Designing a nanobody against a Bacillus cereus group DUF4158 protein

The target was a DUF4158 domain-containing protein from the Bacillus cereus group, or possibly one domain of it: MKHNLSTEDVSSVYTPTRSEMEWTSLKTKGTLQQLALLILLKTVQNLGFFTRISDIPPIIIKHIAQSAQLPIPIGVQPRYL

The starting binder was a nanobody of 118 residues: QVQLVETGGGLVQAGGSLRLSCATSGFLSKVLLAGWYRQAPGKERELVASIFINGITDYADSVKGRFTISRDNAKNTISLEMNSLKPDDTAVYYCNIVPLRISDDDNWGQGTQVTVSS

Residues are numbered sequentially along each chain, not by an antibody scheme. Every structure and outcome here came from computation, and none was measured in a lab.

Let's begin with the site. It had a hydrophobic patch, made of target L37, L40, L41, V44 and F50, which all three of the nanobody's CDR loops touched. CDR3 also covered target W23, with binder I102 lying against it. Target K27 met the polar groups of binder Y37, N96 and D106, while CDR2 reached target Q33, R79 and Y80.

The first trial scored the L100S/I102P variant, and the predicted verdict was inconsequential. Binder S100 still touched target V44 but lost the backbone hydrogen bond to Q45. Proline at 102 rested against target Q45, giving up isoleucine's contacts with S19, E20, W23 and L41. The contacts did not explain why these losses cost so little. The starting design was kept.

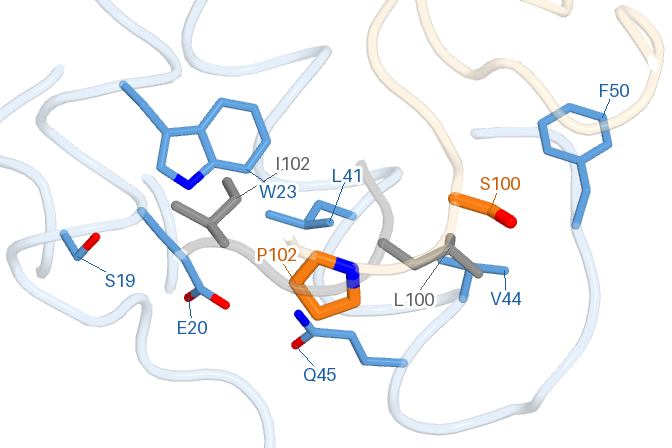
Binder edits L100S/I102P near target W23, V44 and Q45, with old side chains gray, new ones orange and target residues blue. The close-ups each come from a single predicted structure, whose polar contacts are dashed; the description keeps to bonds found in a majority of the models.

Consider next I56W/I97D, which made predicted binding far worse. Binder I56 had leaned on target Y80, and the backbone of binder I97 had hydrogen-bonded to target K27. The variant could not be placed reliably on the target. Tryptophan may have been too bulky, or aspartate may have unsettled the base of CDR3.

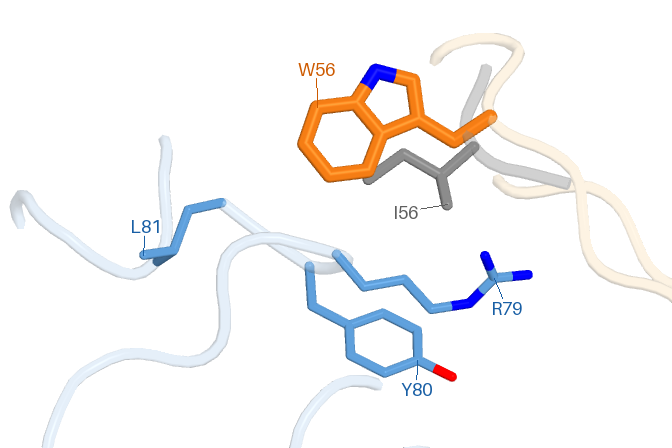
Binder edit I56W overlaid on the earlier design's pose, beside target R79, Y80 and L81.

Introduced into the binder, I102N/D106M gave a predicted affinity that was severely compromised. Both original residues had touched target W23, and binder D106 had formed a salt bridge with target K27. No dependable arrangement of the complex emerged. Since proline had been tolerated at 102, the lost charge was a plausible culprit, though it was not tested alone.

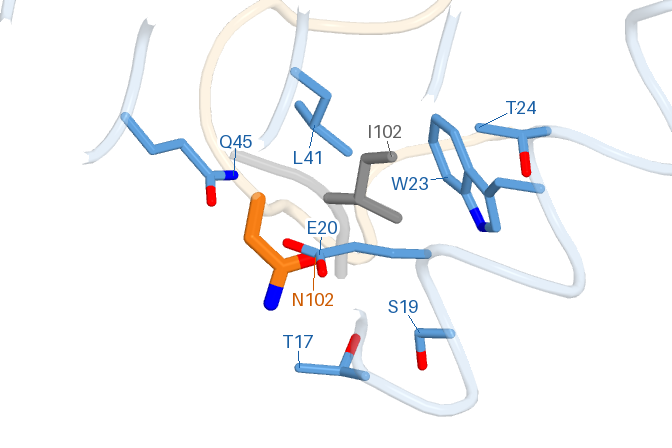
Binder edit I102N overlaid on the earlier design's pose, among target S19, E20, W23 and L41.

For I53D/I102W, the computed verdict was strongly detrimental. Binder I53 had sat against target F50, and binder I102 against target W23 and its neighbors, but the variant's position was uncertain. A charge beside an aromatic ring could have been costly, as could a large indole in the space isoleucine had filled.

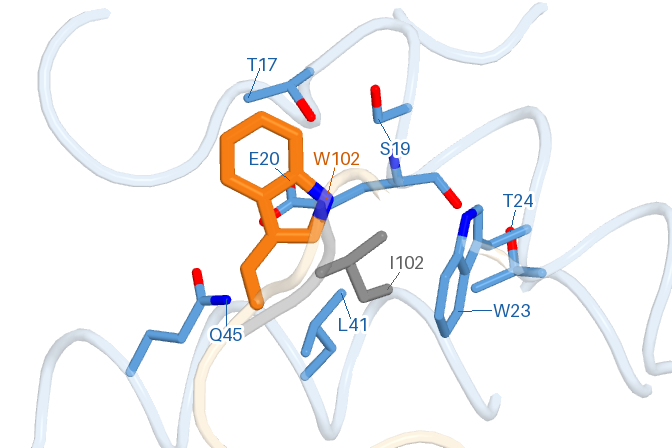
Binder edit I102W superimposed on the earlier design's pose, with target S19, E20, W23 and L41.

Now take I53V/D106F, which sharply worsened modelled binding. Again there was no trustworthy structure to read. Valine only shortened the side chain that had met target F50, whereas phenylalanine could not replace the salt bridge to target K27. This added to the suspicion that the starting design relied on binder D106.

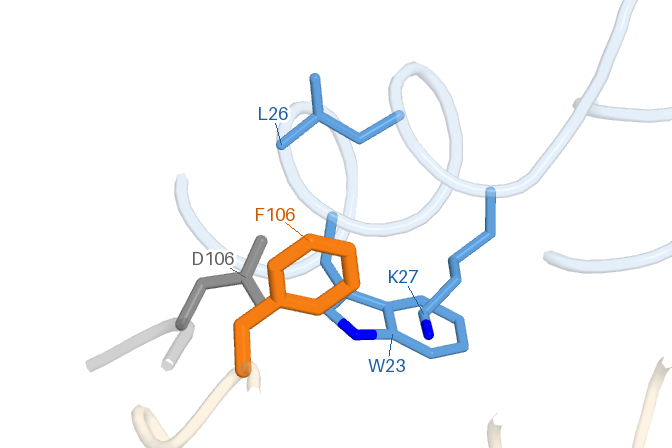
Binder edit D106F with target W23, L26 and K27.

With K30R/L100I in the binder, predicted affinity improved. Neither lysine nor arginine at binder position 30 made a lasting contact. Binder I100, like the leucine before it, touched target V44 and made a backbone hydrogen bond to Q45, so the contacts offered no explanation. Both edits were carried forward in what became the best design so far.

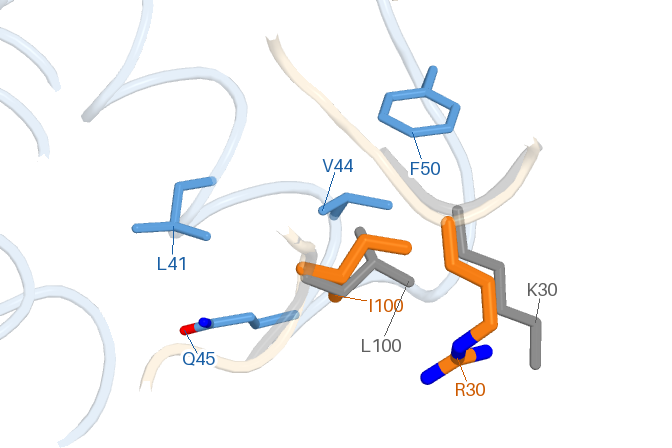
Binder edits K30R/L100I, shown with target L41, V44, Q45 and F50.

The next trial scored V98S/D104E, and the prediction was detrimental. Binder V98 had touched target K27 and L37, while serine met W23 instead. The longer E104 lost aspartate's hydrogen bond to target S19. The nanobody also shifted, gaining contacts through its L32, L33 and F52 but losing the hydrogen bonds from its Y37 and S50 to target K27 and Q33. Apparently the exchange did not pay.

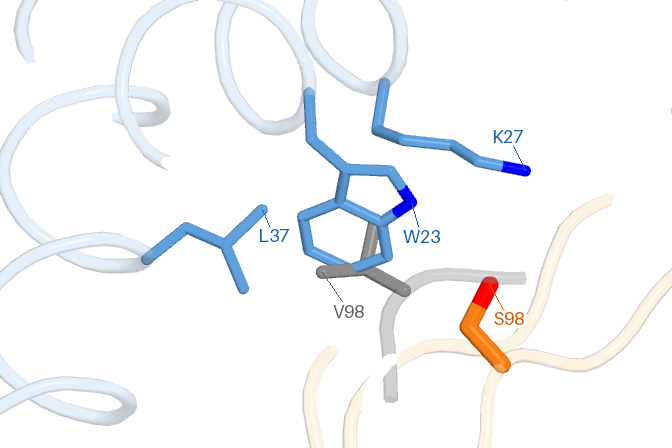
Binder edit V98S among target W23, K27 and L37.

Consider S50L/I102V, which weakened predicted binding. Leucine at binder position 50 replaced a hydrogen bond to target Q33 with packing against T28 and Q33, and binder F52 lost touch with that glutamine. The shorter V102 kept target E20 and W23 but no longer reached S19 or L41. Either the missing hydrogen bond or the looser fit could have been responsible.

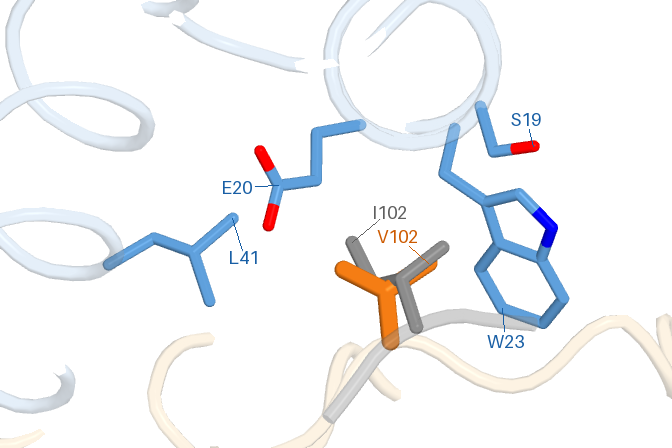
Binder edit I102V beside target S19, E20, W23 and L41.

Introducing I53G/N96Y left the expected affinity much lower, and the nanobody had no well-defined placement. Glycine removed the side chain that had met target F50, and tyrosine put a large ring where binder N96 had hydrogen-bonded to target K27. The damage may have come from either side of the site.

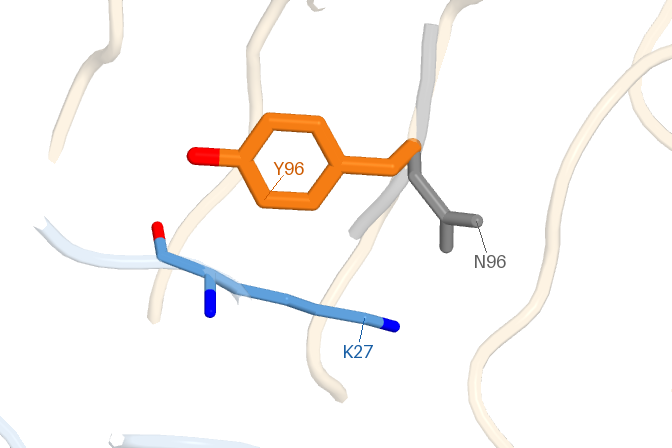
Binder edit N96Y overlaid on the earlier design's pose, next to target K27.

For N54F/V98S, the predicted verdict was beneficial. Binder N54 had made no stable contact, but phenylalanine lay against target L40, F50, T51 and R52. Binder S98 again traded target K27 and L37 for W23, and the nanobody again shifted, losing the same hydrogen bonds as with V98S/D104E. This time binder L32 also reached target L40. The comparison suggested that the new ring helped by covering more of the hydrophobic patch, although the two variants also differed at 104. This became the best design so far.

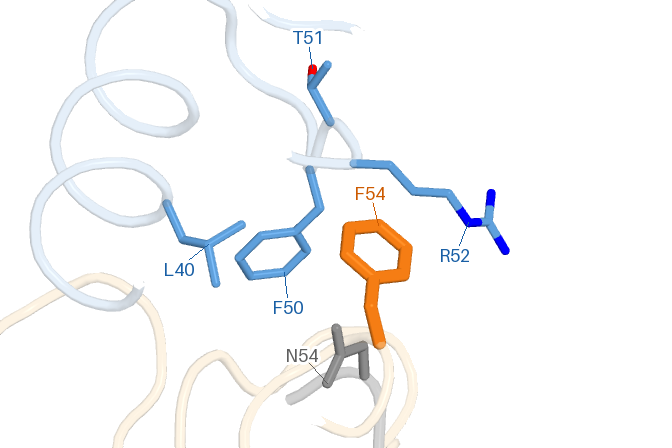
Binder edit N54F with target L40, F50, T51 and R52.

Then came I56R/S98K, which greatly worsened computed binding. Binder I56 had only grazed target Q33, A36 and I53, and binder S98 had rested on target W23. The variant gave no reliable complex. Two long, positive side chains may have been unwelcome on a surface already bearing target K27 and K29.

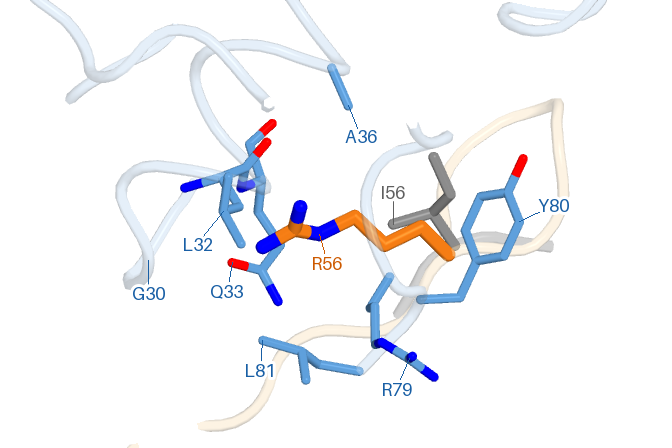
Binder edit I56R superimposed on the earlier design's pose, near target Q33, A36, R79 and Y80.

Introduced together, F52M/I100S improved the predicted affinity. Binder M52 kept the ring's contacts with target Q33, A36, L37 and L40 and let go of T28. Binder S100 kept target V44 but lost F50. Elsewhere, binder I53 left target L40, and binder D105 lost a hydrogen bond to target W23. Losses alone could not explain a gain, though flexible methionine may have fitted the helix more comfortably. Both edits joined the best design so far.

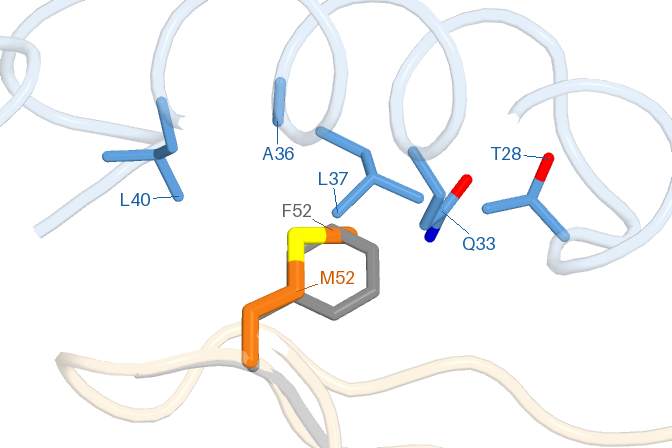
Binder edit F52M with target T28, Q33, A36, L37 and L40.

When M52F/I56G was scored, the prediction was strongly detrimental. The restored phenylalanine kept methionine's partners and added target L81, while binder G56 only brushed target Y80 and L81. Binder N96 and D106 regained their bonds to target K27, but binder Y37, T57 and D58 lost hydrogen bonds to target K27, Q33 and K29, respectively. Glycine may have loosened that stretch of CDR2.

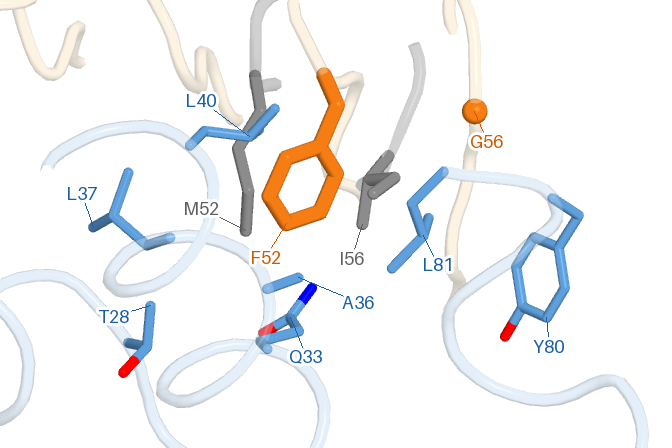
Binder edits M52F/I56G with target Q33, A36, L37, L40, Y80 and L81.

Consider F54N/I102S, which reduced modelled binding. Asparagine at binder position 54 gave up the ring's packing and merely skimmed target L40, I53 and L81. Binder S102 lost target S19, kept E20 and W23, and added a backbone hydrogen bond to W23. The result fitted a useful role for binder F54, but both edits removed hydrophobic surface.

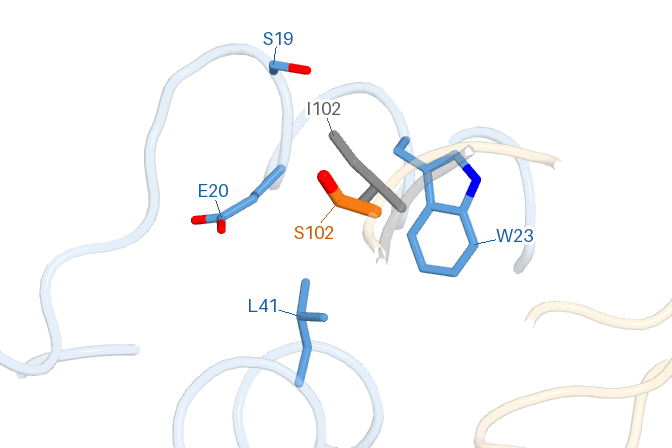
Binder edit I102S beside target S19, E20, W23 and L41.

Put into the binder, M52F/D58N compromised the predicted affinity. Phenylalanine touched target T28 in place of Q33. Binder D58 had hydrogen-bonded to the backbone of target K29 and G30, and asparagine kept only the bond to K29. Binder T57 also lost its bond to target Q33, although binder S50 gained one to target K27. A carboxylate may have suited that loop's backbone amides better, but the return of phenylalanine could also have mattered.

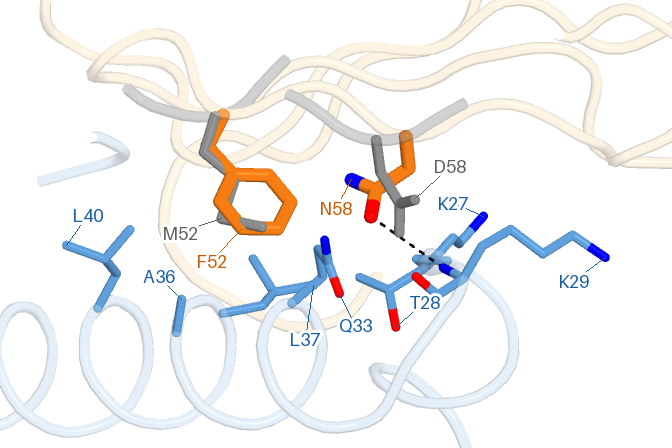
Binder edits M52F/D58N with target K27, T28, K29, Q33 and L37.

For T57I/R101N, the computed verdict was inconsequential. Binder position 57 bonded to target Q33 through its backbone, which isoleucine preserved, and position 101 stayed at the fringe of target W23 and L41. A few nearby contacts came and went, but neither side chain seemed to carry much weight. The edits were not kept.

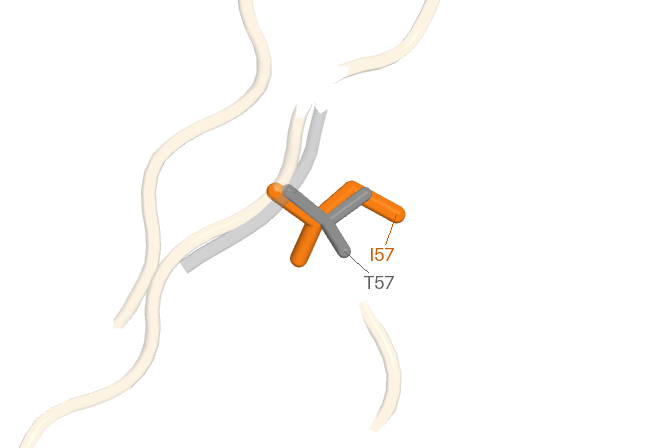
Close-up of binder edit T57I.

The best design overall therefore carried K30R/F52M/N54F/V98S/L100S relative to the start. It was predicted to bind far better, with a confidently modelled interface. Its sequence was: QVQLVETGGGLVQAGGSLRLSCATSGFLSRVLLAGWYRQAPGKERELVASIMIFGITDYADSVKGRFTISRDNAKNTISLEMNSLKPDDTAVYYCNISPSRISDDDNWGQGTQVTVSS

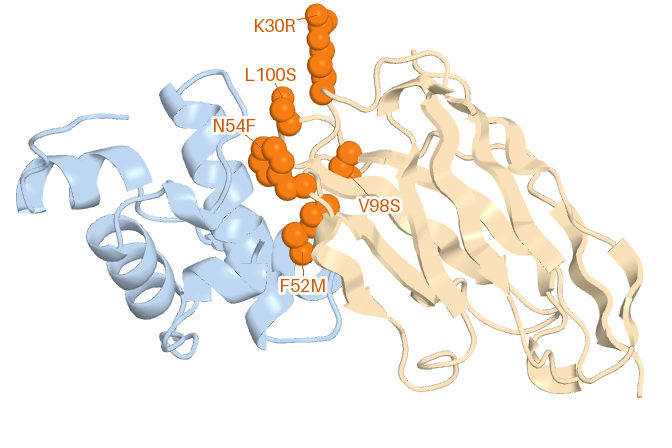
The whole final complex, with the target pale blue, the binder pale orange and side chains that differ from the start as orange spheres.

So what did this target want? Edits always came in pairs, so these preferences are inferences. The predictions favored hydrophobic cover over target L37, L40 and F50, supplied by binder L32, L33 and I53, a flexible methionine at 52 and an aromatic ring at 54. Around target W23, they favored isoleucine at binder position 102 and a small residue at 98, alongside a backbone hydrogen bond from binder S103. Serine at binder position 100 was enough beside target V44. At the polar edge, they favored binder Y37 bonding to target K27, the backbone of binder position 57 bonding to target Q33, and binder D58 holding the backbone of target K29 and G30.

The predictions disfavored variants that replaced binder I53 or I56, stripped the charge from D58 or D106, or added positive charge at 56 and 98. On balance, they favored widening the hydrophobic contact while keeping polar partners for the target's lysine-bearing edge.